Binder variants against a MobA-like NTP transferase domain-containing protein

The target is a MobA-like NTP transferase domain-containing protein.

Target sequence: MSTPELFVSAILTSAGESTRMGSPKPLLAWRDTTLIEYQIGCLLEGGASEVIVVLGHRAGDIVQHVKGDNVGCVVNPRYREGRSTSVVVGIEAVSSSSQAVMLLAIDQPRTPEIVSQIVEAHVSSDAVITSPRYVGHGGHPLIFSASLKPELMSISEERHGIREVFERHRDAVLELPLDDPMIRLDFNTPTEYEEARLRYGA

Starting binder: GIKIKIEFEDKKNDKGEDYQLFSLWIYKTDEESEENPEFGYYMVAMPDDEEEDLKNFLKFVKEKLEKVLEKLQ

The two are predicted to dock like this:
Amino acid sequence: MSTPELFVSAILTSAGESTRMGSPKPLLAWRDTTLIEYQIGCLLEGGASEVIVVLGHRAGDIVQHVKGDNVGCVVNPRYREGRSTSVVVGIEAVSSSSQAVMLLAIDQPRTPEIVSQIVEAHVSSDAVITSPRYVGHGGHPLIFSASLKPELMSISEERHGIREVFERHRDAVLELPLDDPMIRLDFNTPTEYEEARLRYGA
Amino acid sequence: GIKIKIEFEDKKNDKGEDYQLFSLWIYKTDEESEENPEFGYYMVAMPDDEEEDLKNFLKFVKEKLEKVLEKLQ
């Protein structure tokens, strides 16, 4: 028996300056395309009903890559103030039909299978947050039911961003074990990117 | 007050391909600054899907402006 579909809005945060990389992370190669195009496709194929990309630094240069059905992008003018501002700006742009919000950052490439497993788990449960776990350690993406949008709109760097929301609702978190270290992947330097690309993105 | 700007621009990407850029910008007008948007949104429309992309953009604009109206009331 199939589970009813849920309208999931993915927010892909891609607003930072990529200072340690020396070049914009969204435009890095991943598989046969740019990282930002890969991430959008991954989220859609994995079960997102829409993708809202949050741009900031060099938004005008990057936007040409933010395309596809049910894909749009918002500009965060306060991106230098921290990642929390990008989440808030993204939440403001989700569809009124949104039943859940999935958060992922540009430097966290995944696979459609990983995304779909997390979405399926959230849809099949009563949890308000779904958190994938690799050997007990938290990974991404995270999914929040739409009931938490007001709390997500109120986050700040001073209160540790989305962690505050997560800890407030700990008793209602679905911790989903996934035996795939990719759910913990990120990269911030050229060396880290090259290692990740050789392993997952060639 | 507020200022709302909707733009449709013809563009070429880095590969020389044509596309349109649809944008919605919302500013609060005050004495200090009109250059910092309160909200900015882009949608890329490729030639093959331009009509559908326009419909989707206008739907987004409608929903966003309804939210703005709610805050003014």
């Amino acid at each position: 028996m199939s589970t009813p579909e849920l309208f999931v809005s993915a927010i892909l945060t891609s607003a930072g300056e990529s200072t340690r990389m020396g070049s914009p992370k969204p435009l890095l190669a991943w598989r046969d395309t740019t990282l930002i195009e890969y991430q959008i496709g991954c989220l859609l194929e994995g079960g997102a009903s829409e993708v809202i990309v949050v741009l900031g630094h060099r938004a005008g240069d990057i936007v040409q890559h933010v395309k596809g059905d049910n894909v749009g992008c918002v500009v965060n003018p306060r991106y230098r103030e921290g990642r929390s501002t990008s989440v808030v700006v993204g939440i403001e742009a989700v569809s009124s039909s949104s039943q859940a919000v999935m958060l992922l950052a540009i430097d966290q490439p995944r696979t459609p299978e990983i995304v779909s497993q997390i979405v399926e788990a959230h849809v099949s449960s009563d949890a308000v947050i779904t958190s994938p776990r690799y050997v007990g350690h938290g990974g991404h993406p995270l999914i929040f039911s739409a009931s938490l949008k007001p709390e997500l709109m109120s986050i700040s760097e001073e209160r540790h961003g989305i962690r505050e929301v997560f800890e407030r609702h700990r008793d209602a978190v679905l911790e989903l074990p996934l035996d795939d270290p990719m759910i913990r992947l990120d990269f911030n330097t050229p060396t880290e990117y090259e290692e990740a690309r050789l392993r997952y993105g060639a | 007050g507020i200022k709302i700007k909707i733009e449709f621009e013809d563009k070429k990407n880095d590969k020389g391909e044509d596309y349109q850029l649809f944008s919605l910008w919302i500013y609060k007008t005050d004495e200090e600054s009109e250059e910092n948007p309160e909200f900015g949104y882009y949608m890329v429309a490729m030639p093959d899907d331009e009509e559908e992309d326009l419909k989707n953009f206008l739907k987004f604009v409608k929903e966003k402006l309804e939210k703005v109206l709610e805050k003014l009331q």

Every structure and binding effect described here is computed, and none is measured.

1. If you mutate the starting binder from Y to K at position 19, Y to N at position 41 and M to D at position 46, predicted binding falls sharply. Beforehand, binder Y19 rests against target Q64, binder Y41 covers the target strand at G72, C73 and V74, and binder M46 grazes target K67. The variant cannot be placed reliably. Lost aromatic packing is a plausible cause, though no mutation is isolated.

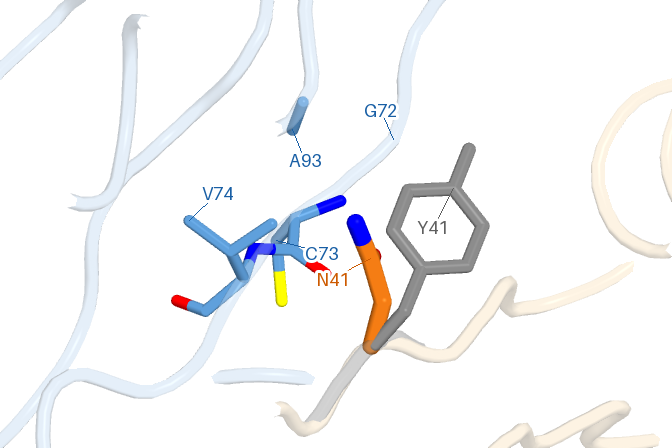
Y to N at position 41, overlaid on the earlier pose, with the old side chain gray, the new one orange and target G72, C73, V74 and A93 blue. Here and below, any dashes link polar atoms that lie close in one sampled model; some don't hold up in repeat predictions, and the text doesn't count them.

2. In this binder, D to L at position 14 greatly reduces predicted binding. Binder D14, in a loop, hydrogen bonds to target Q64 through both backbone and side chain. Leucine has no polar side-chain group, and the variant finds no convincing pose, which suggests a loop sensitive to substitution.

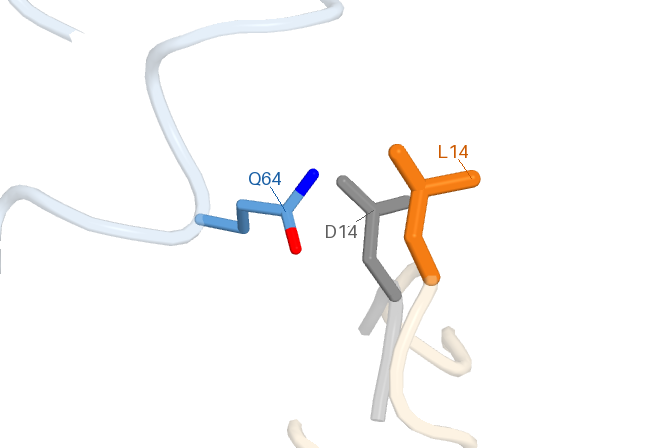
D to L at position 14, overlaid on the earlier pose beside target Q64.

3. The predicted outcome of N to Y at position 13 with G to Q at position 40 is a large loss of binding. Binder N13 lies against target Q64, while G40, in the binder's third strand, pairs backbone to backbone with target V75. No dependable complex emerges. A side chain at position 40 may crowd the strand pairing, but the tyrosine could also be responsible.

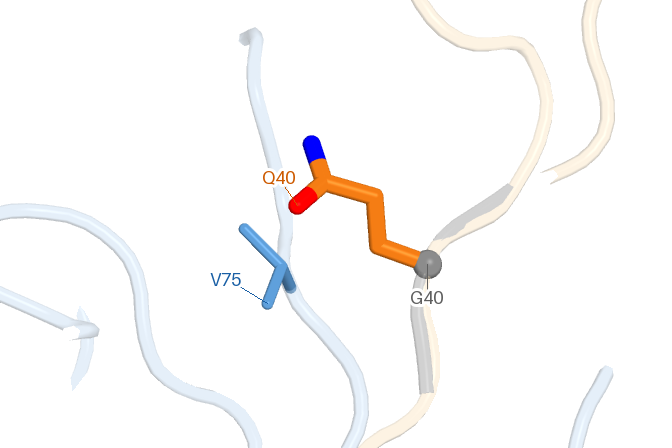
G to Q at position 40, overlaid on the earlier pose beside target V75.

4. If you change D to N at position 49 and E to K at position 52, predicted binding goes up. Binder D49 holds a negative charge near D69 in a target loop, whereas the neutral asparagine hydrogen bonds to that residue. On the binder's helix, E52 has no lasting partner, but K52 forms a salt bridge with the same aspartate. Attraction apparently replaces repulsion, and this variant becomes the incumbent, the design on which further mutations are made.

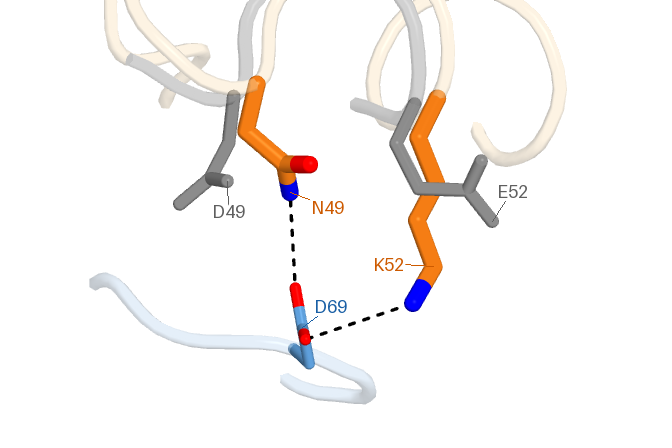
D to N at position 49 and E to K at position 52, with target D69.

5. Together, V to Y at position 44 and E to T at position 63 cut predicted binding severely. In the incumbent, V44 nestles among target V63, V66 and K67, and the binder's E63 hydrogen bonds to target S96. The variant's placement is uncertain. Tyrosine may be too large for the valine's niche, and threonine too short to reach the serine.

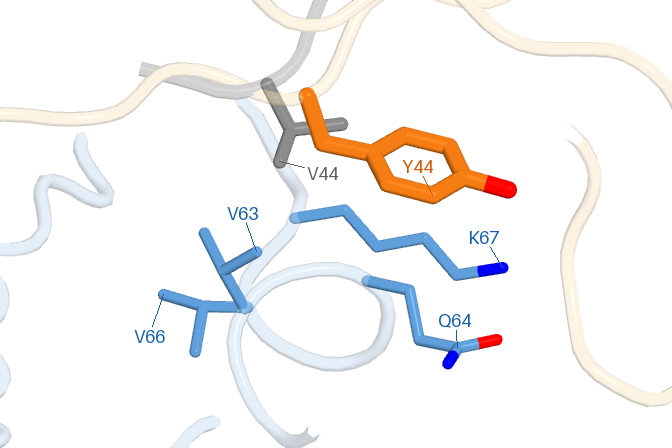
V to Y at position 44, with target V63, Q64, V66 and K67.

6. The outcome of L to F at position 21 with Y to M at position 41 is a steep loss of computed binding. Binder L21, in the second strand, originally touches target V63, and binder Y41 lies across the target strand. Without a trustworthy pose for the variant, crowding by phenylalanine and loss of the flat tyrosine ring both remain possible causes.

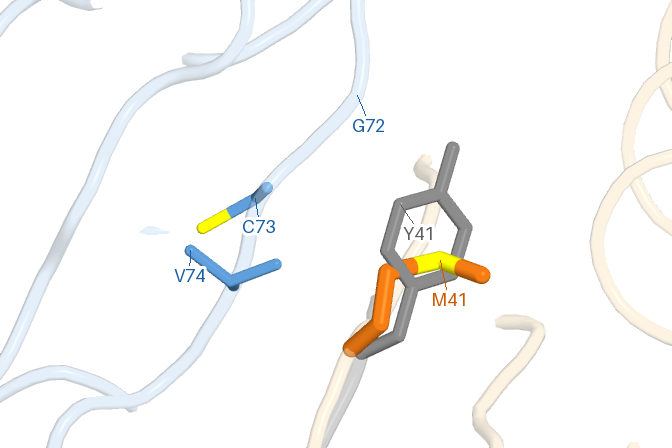
Y to M at position 41, overlaid on the earlier pose beside target G72, C73 and V74.

7. If you change Y to F at position 41 and E to Y at position 63, predicted binding drops a long way. Binder F41 preserves the packing against target G72, C73 and V74. Binder Y63, however, gives up the hydrogen bonds to target S96 and only brushes target E92. This points toward position 63, although the missing hydroxyl at position 41 may also matter.

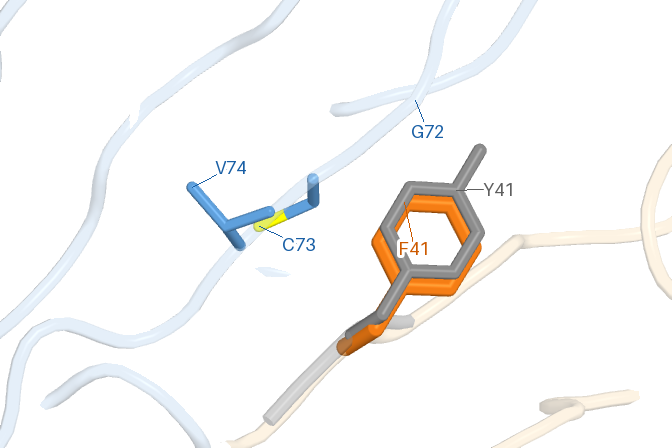
Y to F at position 41, with target G72, C73 and V74.

8. In this binder, M to Q at position 46 with K to M at position 52 reduces predicted binding. Either residue at position 46 merely skims target K67. Methionine at position 52 cannot keep the salt bridge to target D69, which makes the lost charge the likelier explanation.

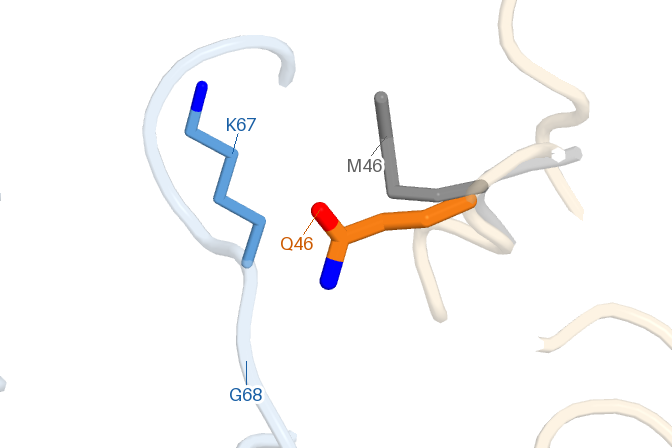
M to Q at position 46, with target K67 and G68.

9. The outcome of D to V at position 53 is a large gain in predicted binding. The mutation removes from the binder's helix another carboxylate close to target D69. Valine itself makes only glancing contact with target G68 and D69, so relief of repulsion probably matters most. Binder Y41, M46 and K52 also gain packing against target A93, K67 and D69, respectively. The incumbent now carries V53.

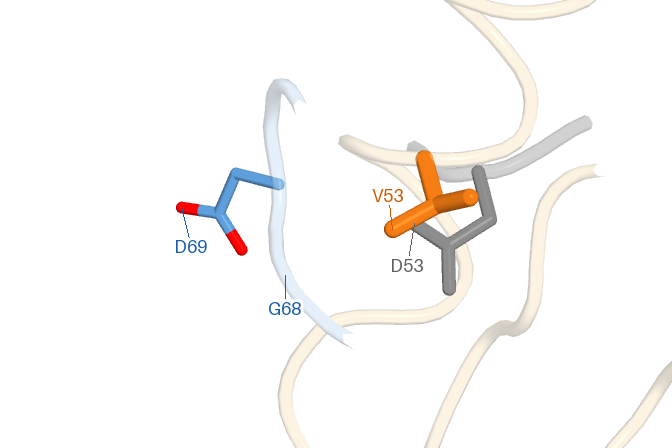
D to V at position 53, with target G68 and D69.

10. If you change Y to K at position 42, M to D at position 46 and E to T at position 63, modelled binding goes down. Binder K42 retains the tyrosine's contacts with target V63, C73 and V75, and binder D46 adds a salt bridge to target K67. However, binder T63 lets go of target S96, and binder V44 loses target V66. These losses seem to outweigh the new ion pair.

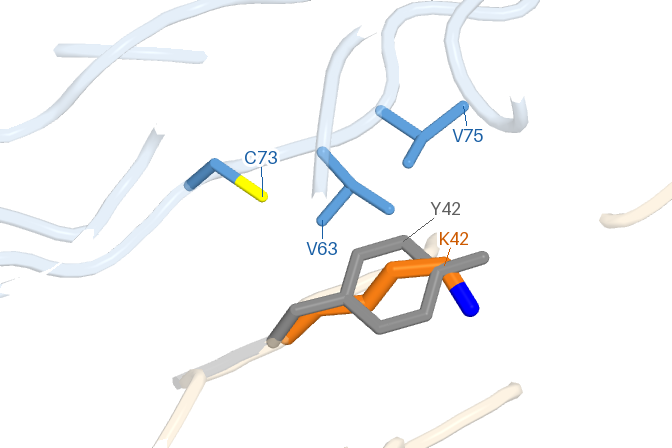
Y to K at position 42, with target V63, C73 and V75.

11. Combining G to F at position 40, Y to L at position 41 and Y to E at position 42 greatly weakens predicted binding. In the incumbent, this stretch pairs with the backbone of target C73 and V75 and covers the neighboring side chains. The variant has no credible pose, perhaps because that pairing is disturbed, and the individual effects cannot be separated.

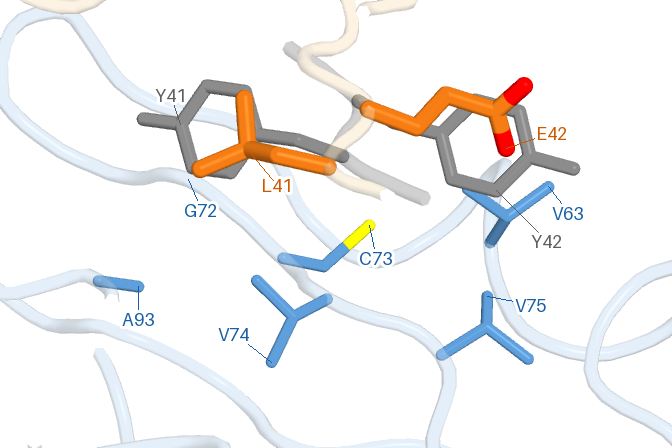
Y to E at position 42 and Y to L at position 41, with target V63, G72 through V75, and A93.

12. The outcome of K to S at position 28 with F to K at position 60 is no real change in predicted binding. Binder position 28 has no stable target contact either way. Binder K60 exchanges the ring's packing against target A93 for a hydrogen bond to that residue's backbone and a salt bridge with target E50. Despite added packing elsewhere, the exchange appears even, and the incumbent stays.

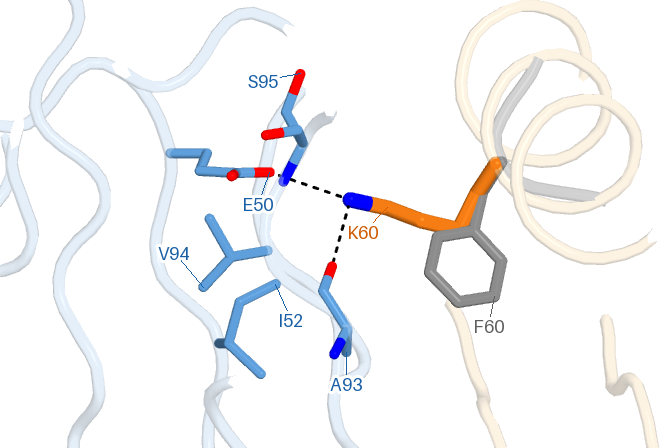
F to K at position 60, with target E50, I52, A93, V94 and S95.

13. If you change Y to F at position 42, predicted binding stays about level. Phenylalanine keeps the packing against target V63, C73 and V75 and the backbone bond to C73, although binder Y41 slips off target V74. The hydroxyl at position 42 seems dispensable, but the mutation is not carried forward.

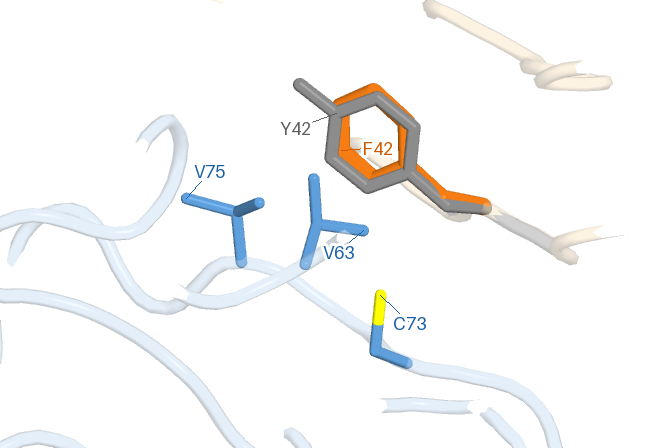
Y to F at position 42, with target V63, C73 and V75.

14. In this binder, P to L at position 37 with Y to E at position 42 boosts predicted binding. Where the loop proline scarcely reaches target P77, leucine settles against target V75. Binder E42 keeps the backbone bond to target C73 and trades aromatic packing for a salt bridge with target R58. That arginine also pairs with binder E9 and rests against binder W25, while binder Y41 loses contact with target C73. The new interactions plausibly more than repay the lost packing, and both mutations enter the incumbent.

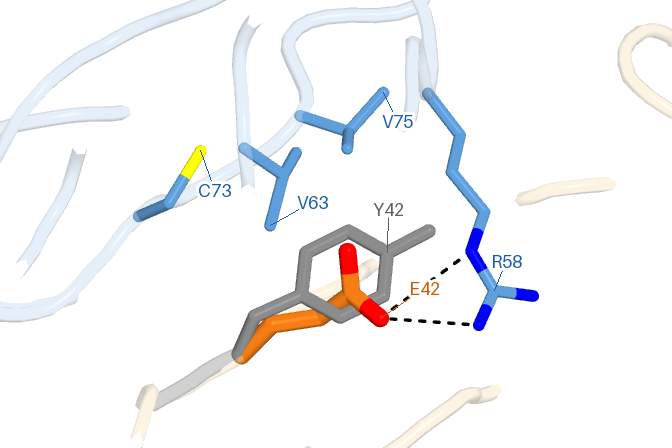
Y to E at position 42, with target R58, V63, C73 and V75.

15. The outcome of D to S at position 14, M to N at position 46 and F to Y at position 60 is a large loss of predicted binding. Binder S14 loses the hold on target Q64 and only grazes target D61. Binder N46 leaves target K67 to hydrogen bond with the backbone of target V63 and V66, and binder Y60 moves from target A93 to E92. The whole binder sits differently, so the new bonds probably reflect a less favorable arrangement.

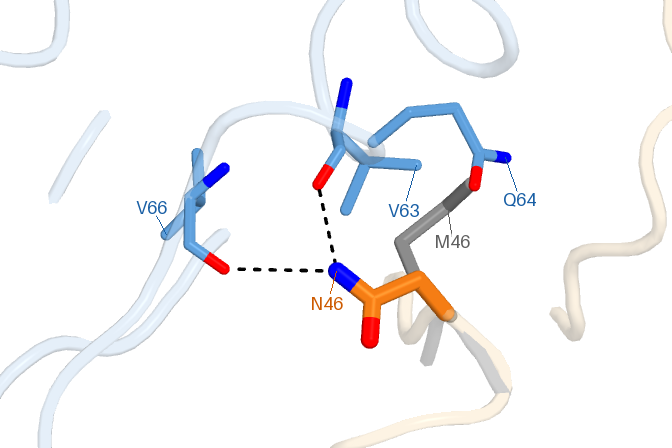
M to N at position 46, with the old binder overlaid on the new pose beside target V63, Q64 and V66.

16. If you change D to F at position 14, F to K at position 60 and K to Q at position 64, predicted binding rises. Binder F14 keeps the backbone hydrogen bond to target Q64 and adds packing against target H65. Binder K60 again engages target E50 and A93, and binder position 64, previously unpartnered, hydrogen bonds to the backbone of target E92. All three mutations join the incumbent, with none assignable as the cause. Aspartate is evidently not essential at position 14, though the contacts leave unclear why leucine fares so poorly there.

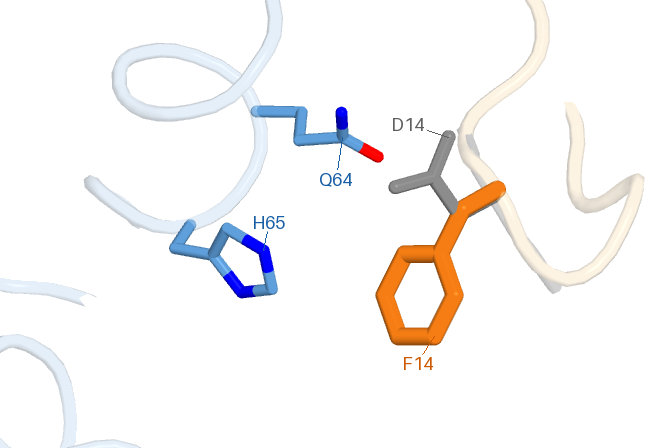
D to F at position 14, with target Q64 and H65.

17. Together, L to W at position 21 and E to Y at position 42 lower predicted binding. Binder W21, like the leucine it replaces, hardly meets the target. Binder Y42 recovers its earlier packing, but target R58 loses its salt bridges to binder positions 9 and 42, and target Q64 loses contacts with binder N13 and F14. The charged network appears preferable, although the bulky tryptophan may contribute to the loss.

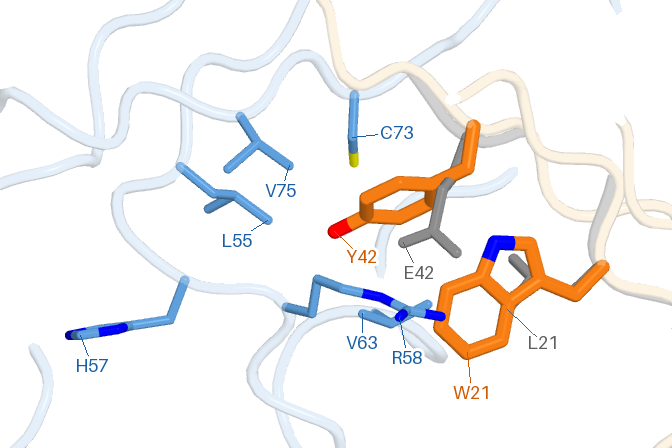
E to Y at position 42 and L to W at position 21, with target H57, R58, V63, C73 and V75.

18. The outcome of G to Y at position 40, M to F at position 43 and K to Y at position 52 is a heavy loss of predicted binding. In the incumbent, these positions meet target V75, N70 and D69, respectively. The variant cannot be positioned with confidence. Crowding of the paired strands and removal of the lysine's salt bridge are both reasonable explanations.

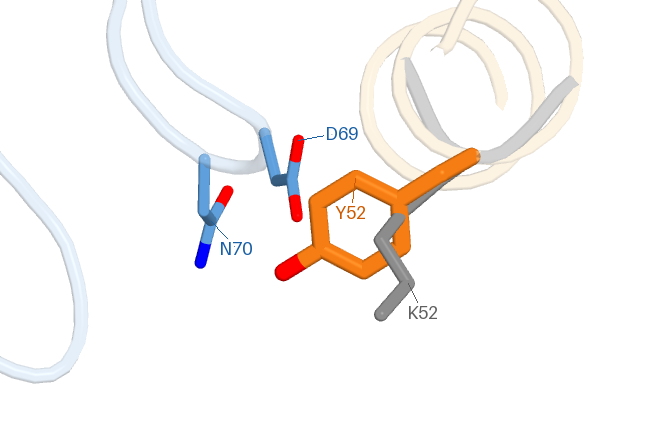
K to Y at position 52, overlaid on the earlier pose beside target D69 and N70.

The best design overall comes from trial 16 and is predicted to bind far better than the start. Its retained mutations give it F14, L37, E42, N49, K52, V53, K60 and Q64.

Final binder: GIKIKIEFEDKKNFKGEDYQLFSLWIYKTDEESEENLEFGYEMVAMPDNEEKVLKNFLKKVKEQLEKVLEKLQ

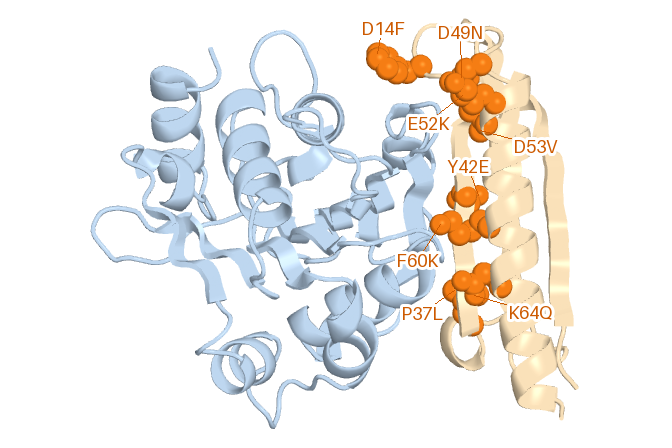
The final complex, with the target pale blue, the binder pale orange and side chains that differ from the start as orange spheres.

The predictions favor a binder whose strand pairs with target C73 and V75 through the backbone at positions 42 and 40. Glycine at 40, tyrosine at 41 and a compact valine at 44 suit this strand, with nonpolar support from binder W25, L37 and F39. Every variant replacing G40, Y41 or V44 does much worse, though always alongside other mutations.

Around the strand, the predictions favor complementary charge: acidic binder residues at 9 and 42 for target R58, and lysine at 52 with neutral residues at 49 and 53 for target D69. Position 60 accepts phenylalanine or lysine. Long polar side chains at 63 and 64 reach target S96 and E92, while binder N13, F14 and Y19 cover target Q64 and H65. The features to avoid are negative charge near target D69 and, less certainly, added bulk at binder positions 40 and 44 or loss of the hydrogen bonds to target S96.